User: A tryptophan sits in a loop of my target, a bacterial ATPase, at a site it shares with charged loop and helix residues. I am looking at a nanobody against that site.

Target: MATTSDTSVRREVVVNAPVERAFAVFTERFDTWWPRDFQIAERPAQVFVMEPRAGGRWYERAADGTECEWGEVLAWEPPSRLLLAWRISASWQYDPGLLTEVDVRFTDAGDGRTRVVLEHRGLEQYGAEAGRMTGTFGSDGGWSRVLAGYAAVVSR

Starting nanobody: EVQLVESGGGLVQAGGSLRLSCAASGSISSSAKMRWYRQAPGKQRELVASINSGGTTYYVDSVKGRFTISRDNAENTLYLQMNSLKPEDTAVYYCWDLYIGNDYGAYWGQGTQVTVSS

Folding the sequences together gives this model.
């Protein structure tokens, strides 16, 4: 069952860093804060990679060089915006025909702090699994946990 | 909350077989990924085998060809068939489940002891 356009998950944190650092840690230091148990492939991931450009890849790589795609960078607008394609199906597999979007915005919150807002949109693209996937990303273990780990690294 | 209970461990001679089971309290049709780990005395817990909801599997080299991971969604059970057992397979074996939906998270069983005597 597809929902109308409002299937989404929105989360935010305020981090103790200026916008440029908040963006850099989110992107250039992606591997230091993304949870290891969120890997997609069955083969253990050694590193998680976000390529720093529009059209770049978002993926994981195992020690033997084997890669599993997650999606790509749709917009790269430092220091204020990152838009990612998340193309992982409800069966935890890369699906190049699936498009959901993770929109991350960074705004000055004063006093050397940044407001980081993440919105995962297009979850209706999961069809019959849309409710389950919205529940997954919206759970305490979903984006909330991911952003907490990010905030801890940004704030040191 | 998902609870996992392993069974089927025990003492077996080298060259023998055991079948481990992991019964889940929730429907494993909601499990994106399930795994077996093991921990030998004095060593870190290590991955043994993994299976996703689509049936794709992975085995570490030390068990490939000897162990088979499988899942039965109707019985809510994960299995590990262990053949040609060696003393170095001696460990506590743990079930692990990545559950999706509102109870999203990784869940661990309490473990079952496997002892392979020479």
């Amino acid at each position: 069952m597809a929902t109308t356009s409002d299937t989404s998950v929105r989360r935010e944190v305020v981090v103790n860093a200026p916008v440029e650092r908040a963006f850099a840690v989110f992107t250039e230091r992606f591997d230091t804060w993304w949870p290891r148990d969120f890997q997609i492939a069955e083969r253990p991931a050694q590193v998680f990679v976000m390529e720093p450009r529009a059209g770049g890849r978002w993926y994981e790589r195992a020690a033997d060089g084997t890669e599993c795609e997650w999606g790509e960078v749709l917009a790269w607008e430092p220091p204020s915006r990152l838009l990612l394609a998340w193309r992982i199906s409800a069966s935890w597999q890369y699906d190049p025909g699936l498009l959901t979007e993770v929109d991350v915005r960074f705004t000055d919150a004063g006093d050397g702090r940044t407001r980081v807002v993440l919105e995962h949109r297009g979850l209706e693209q999961y069809g019959a699994e849309a409710g389950r996937m919205t529940g997954t990303f919206g759970s305490d273990g979903g984006w909330s946990r991911v952003l907490a780990g990010y905030a801890a690294v940004v704030s040191r | 909350e998902v609870q996992l209970v392993e069974s089927g461990g025990g003492l077996v001679q080298a060259g023998g077989s055991l079948r481990l089971s992991c019964a889940a309290s929730g429907s494993i049709s909601s499990s994106a990924k399930m795994r077996w780990y093991r921990q030998a005395p004095g060593k870190q817990r290590e991955l043994v085998a993994s299976i996703n909801s689509g049936g794709t599997t992975y085995y570490v080299d030390s068990v490939k060809g000897r162990f088979t991971i499988s899942r039965d969604n109707a019985e809510n059970t994960l299995y590990l068939q262990m053949n040609s057992l060696k003393p170095e397979d001696t460990a506590v074996y743990y079930c692990w489940d990545l559950y999706i939906g509102n109870d999203y998270g990784a869940y661990w069983g309490q473990g079952t002891q496997v002892t392979v005597s020479s």

How does the nanobody sit?

Reply: Every contact and outcome here comes from computed structures evaluated at the interface, not from measurement. Numbering is sequential along each chain, not by an antibody scheme. The tryptophan is target W92, touched by CDR1 and CDR3. Binder K33 forms a salt bridge with target E42, CDR2 lies along target E42 to P44, and CDR3 reaches the helix bearing target R132 and T136. This design is the first baseline.

User: What happens with Y58D in CDR2 and Y104F in CDR3?

Reply: Predicted affinity rises, and this mutant becomes the baseline. Y58 lay against target E42, R43 and P44; D58 gives up the proline but forms a salt bridge with R43. Y104 touched a broad patch including target F38, W92 and T136, while F104 keeps only T136. The new charge pair is a plausible cause, but neither substitution is tested alone.

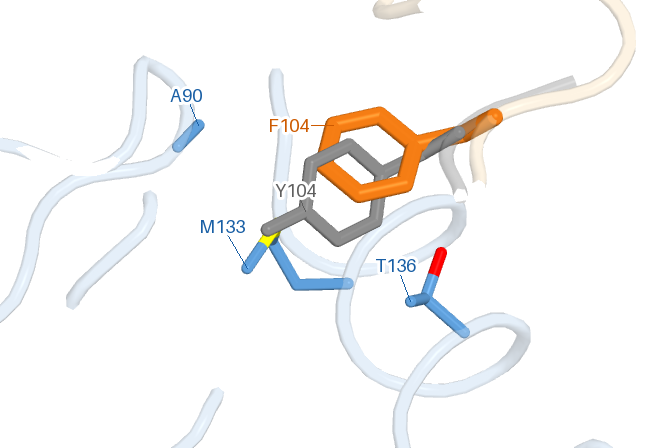
Y104F near target M133 and T136, with the old side chain gray, the new one orange and target residues blue. The close-ups each come from a single predicted structure, whose polar contacts are dashed; the text follows the consensus of the predictions, so the two can differ.

User: And A106V in CDR3?

Reply: It is predicted to be beneficial and is carried forward. A106 had no stable contact, whereas V106 rests against target W92. Binder W96 also gains contact with that ring, and the G101 backbone hydrogen-bonds to target R132. The larger nonpolar side chain may help settle CDR3 around the tryptophan.

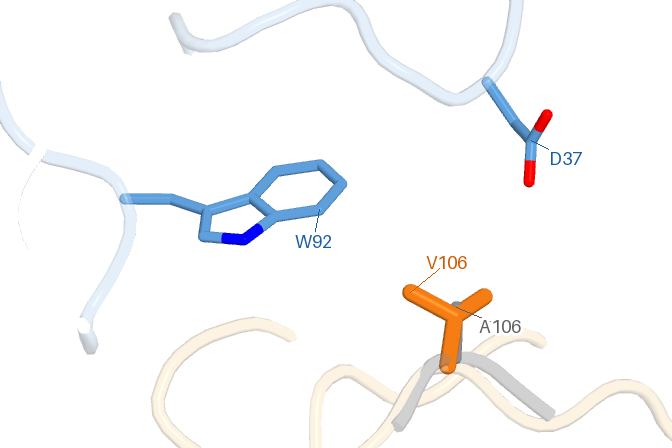
A106V with target D37 and W92.

User: What about I51R in CDR2 with I100E in CDR3?

Reply: The pair is predicted to be neutral, so the baseline stands. Position 51 only grazes target E42 with either side chain. I100 offered a backbone hydrogen bond to target R132; E100 forms a salt bridge with it and hydrogen-bonds to target W92 and T136. However, binder K33 loses its hydrogen bond to the W92 backbone and binder W96 leaves that ring, which may offset the gains.

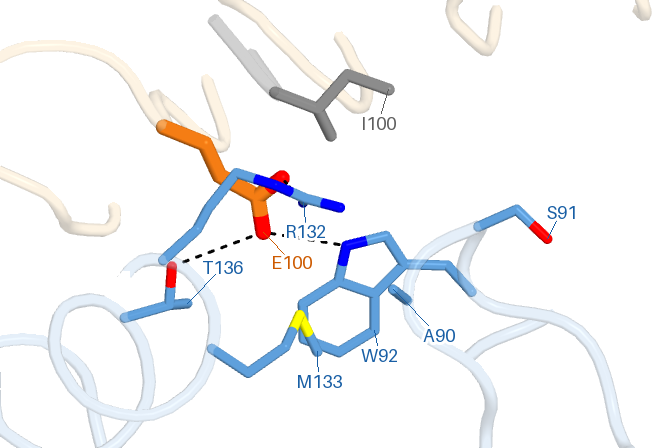
I100E with target W92, R132 and T136.

User: How does K33W in CDR1 fare?

Reply: Predicted affinity falls sharply, and the substitution is dropped. K33 pairs with target E42, hydrogen-bonds to the backbone of target I40 and W92, and lies against W92. The mutant has no reliable pose. A bulky, uncharged ring presumably cannot replace a flexible amine among these oxygen atoms.

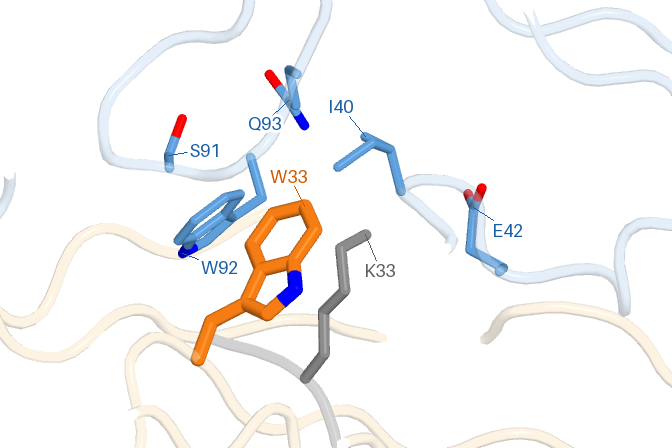
K33W with target I40, E42 and W92.

User: And R35Y at the end of CDR1, with L98Y in CDR3?

Reply: This mutant is far inferior by the score and is set aside. In the baseline, R35 hydrogen-bonds to the backbone of target D37 and Q39, and L98 sits against target W92. No dependable placement emerges with the tyrosines. Losing arginine's hydrogen-bond donors or crowding the tryptophan could each be responsible.

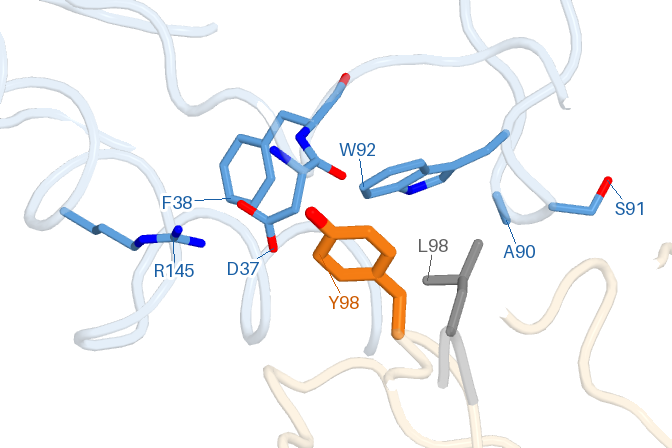
L98Y with target D37, F38 and W92.

User: What do A32L and K33Y do in CDR1?

Reply: They are predicted to weaken binding greatly, so neither is kept. A32 fits against target S91, and K33 supplies the charge facing target E42. The mutant's position is uncertain. As with K33W, a ring replaces the amine, which may suffice to explain the result; the leucine's share is unknown.

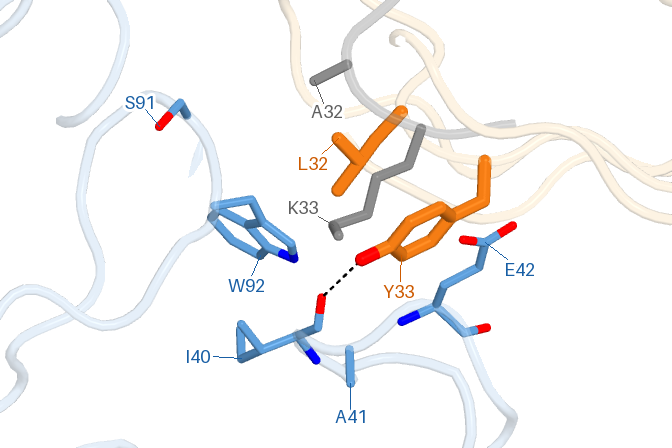
A32L and K33Y with target E42, S91 and W92.

User: What about I100E alone?

Reply: Predicted affinity is essentially unchanged, and the baseline stays. The earlier trade recurs: E100 gains the salt bridge to target R132 and hydrogen bonds to target W92 and T136, while binder A32, K33 and W96 lose contacts around target S91 and W92. This suggests I51R contributed little, and shows that an added salt bridge need not bring a net gain.

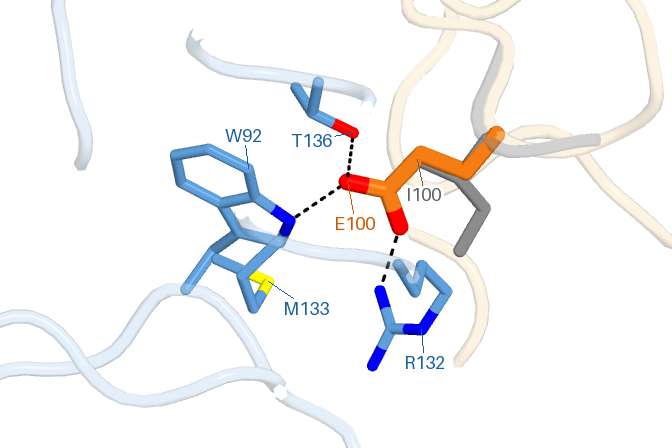
I100E with target W92, R132, M133 and T136.

User: And I100E with its CDR3 neighbor G101H?

Reply: The combination is superior by the score and becomes the baseline. E100 makes the same polar contacts and now also presses against target T136. H101 loses glycine's backbone hydrogen bond to target R132 and finds no lasting partner. Since I100E alone is neutral, the histidine appears to make the difference in this setting, though the contacts do not explain how. It may restrict the loop's flexibility.

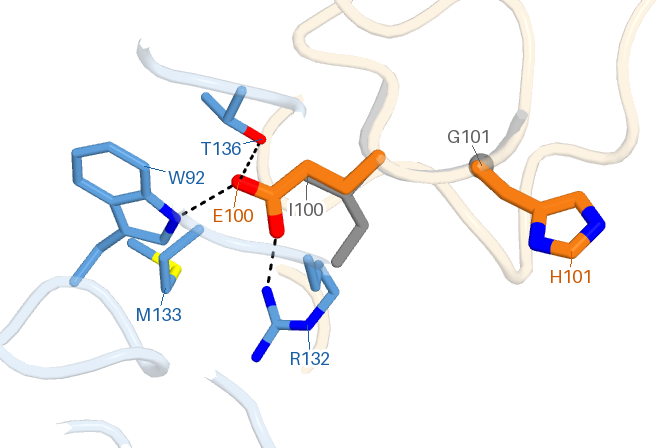
I100E and G101H with target W92, R132 and T136.

User: How about K33Y in CDR1 with V106Y in CDR3?

Reply: These are predicted to be strongly deleterious and are discarded. K33 still engages target I40, E42 and W92, while V106 now only brushes target D37, G141 and R145. The mutant cannot be placed with confidence. It shares the loss of lysine with the other position 33 mutants, so it says little about tyrosine at 106.

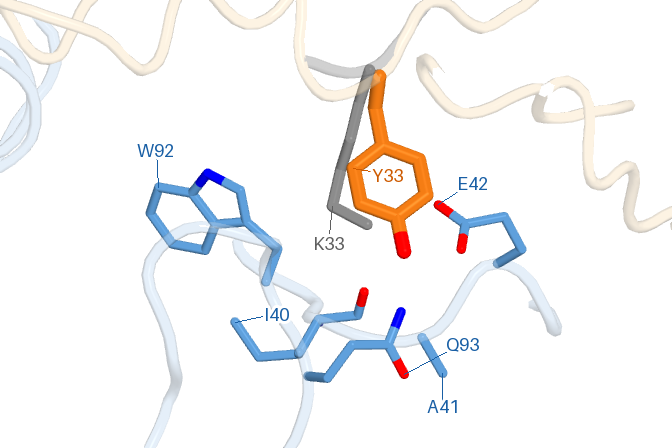
K33Y with target I40, E42 and W92.

User: What comes of E100Y and F104R in CDR3?

Reply: Predicted affinity drops steeply, leaving the baseline in place. E100 pairs with target R132, and F104 lies on the helix at target R132, G135 and T136. The new pose is unresolved. Removing an acid and adding a base beside R132 could create repulsion, although isoleucine at 100 was tolerated, so the lost charge is unlikely to be the whole story.

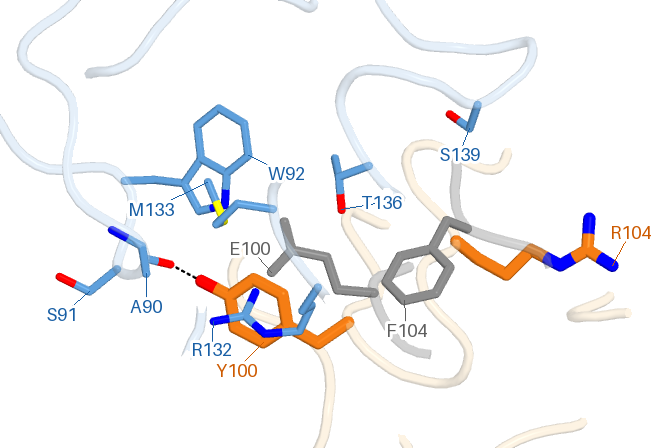
E100Y and F104R with target W92, R132 and T136.

User: And W96N with L98W, also in CDR3?

Reply: The mutant is much inferior by the score and is not retained. W96 both hydrogen-bonds to target D37 and lies against it, while L98 touches target W92. No trustworthy pose results. Asparagine may be too small to do tryptophan's job, and a ring at 98 may crowd the site, as is also possible for L98Y.

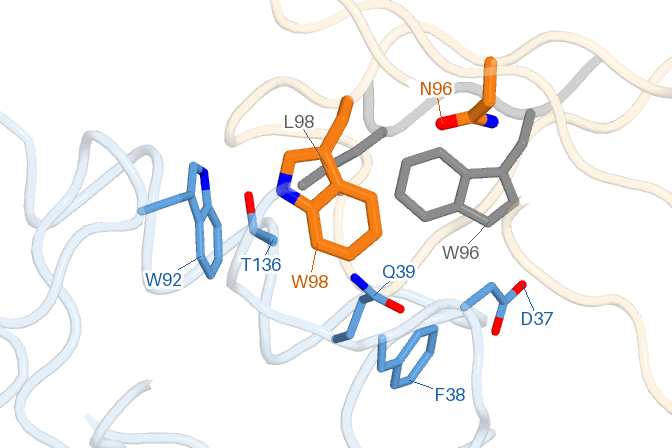
W96N and L98W with target D37, Q39 and W92.

User: What about A32M in CDR1 and N52K in CDR2?

Reply: They are predicted to weaken binding severely, and the baseline holds. A32 makes only glancing contact with target W92, and N52 hydrogen-bonds to target E42. The mutant's arrangement is unclear. Lysine might seem to suit a glutamate, but binder K33 already pairs with it, so a second long cation may not fit. Methionine could also be too large.

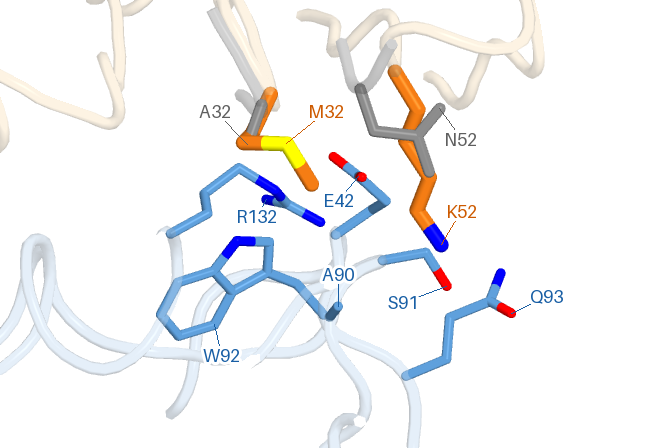
A32M and N52K with target E42, S91 and W92.

User: And D58Y in CDR2 with F104I in CDR3?

Reply: Predicted affinity falls a long way, so both are left behind. Y58 regains target P44 but loses the salt bridge to target R43. I104 keeps target G135 and T136 but no longer reaches R132. Binder K33 and R35 also lose backbone hydrogen bonds to target I40 and Q39, despite small gains elsewhere. This fits a preference for an acid at 58 and a ring at 104, without separating the two.

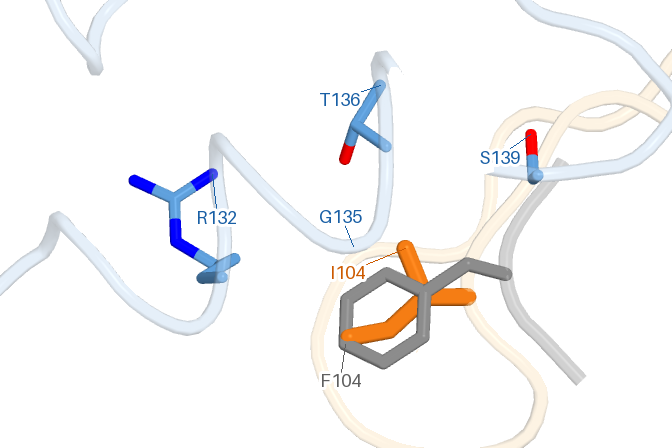
F104I with target R132, G135 and T136.

User: How do R35N in CDR1 and W96F in CDR3 turn out?

Reply: They are predicted to be highly deleterious and are not adopted. Both original residues hydrogen-bond to target D37, R35 through the target's backbone, where it also reaches Q39. The mutant finds no convincing pose. Asparagine lacks arginine's reach and phenylalanine lacks the indole NH, so the hold on this loop is probably lost.

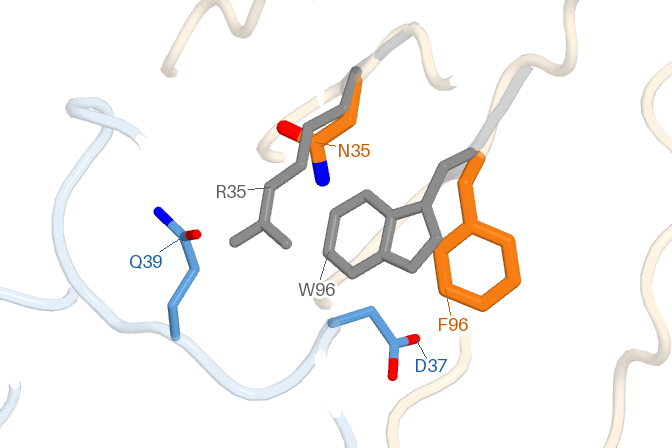
R35N and W96F with target D37 and Q39.

User: What about S50Y in CDR2 with E100D in CDR3?

Reply: This pair is predicted to weaken binding substantially, and the baseline is unchanged. S50 sits close against target E42 and hydrogen-bonds to its backbone, while E100 spans target W92, R132 and T136. The modelled placement is unreliable. Tyrosine may not fit the serine's space, and aspartate keeps the charge but may fall short of those partners.

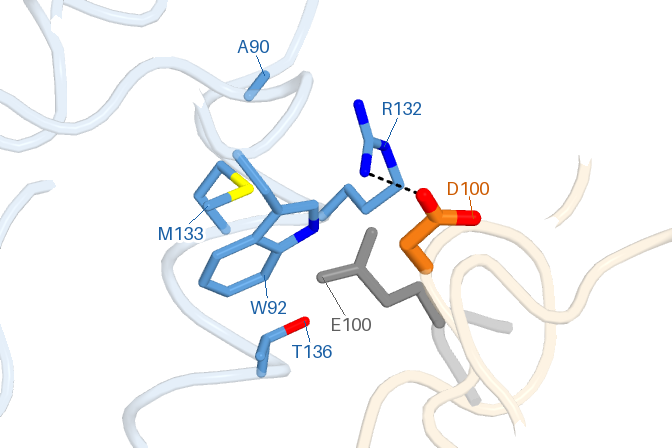
E100D with target W92, R132 and T136.

User: Which design is best overall?

Reply: The one carrying Y58D, I100E, G101H, Y104F and A106V. It is far superior to the start by the score, and its interface is predicted with confidence.

Final nanobody: EVQLVESGGGLVQAGGSLRLSCAASGSISSSAKMRWYRQAPGKQRELVASINSGGTTDYVDSVKGRFTISRDNAENTLYLQMNSLKPEDTAVYYCWDLYEHNDFGVYWGQGTQVTVSS

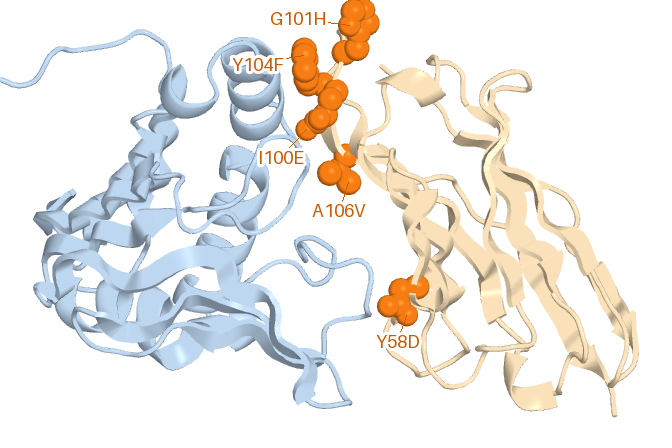
The final complex, with the target pale blue, the binder pale orange and side chains that differ from the start as orange spheres.

User: What does this target want from a binder?

Reply: The predictions favor hydrogen-bond donors along the target loop from D37 to E42. Binder K33 has the clearest support, since replacing it alone is very costly. R35 and W96 hold the D37 end, and compact, polar S50 and N52 meet E42. Acids at binder 58 and 100 complement target R43 and R132, although the glutamate shows a gain only alongside H101. Leucine at 98 suits target W92, phenylalanine at 104 covers the helix, and valine is favored over alanine at 106.

The predictions argue against aromatic rings at 33. More tentatively, because these substitutions come in pairs, they disfavor extra bulk at 32, 50 and 98, lysine at 52, a positive charge near target R132, and shorter side chains at 35, 96 and 100.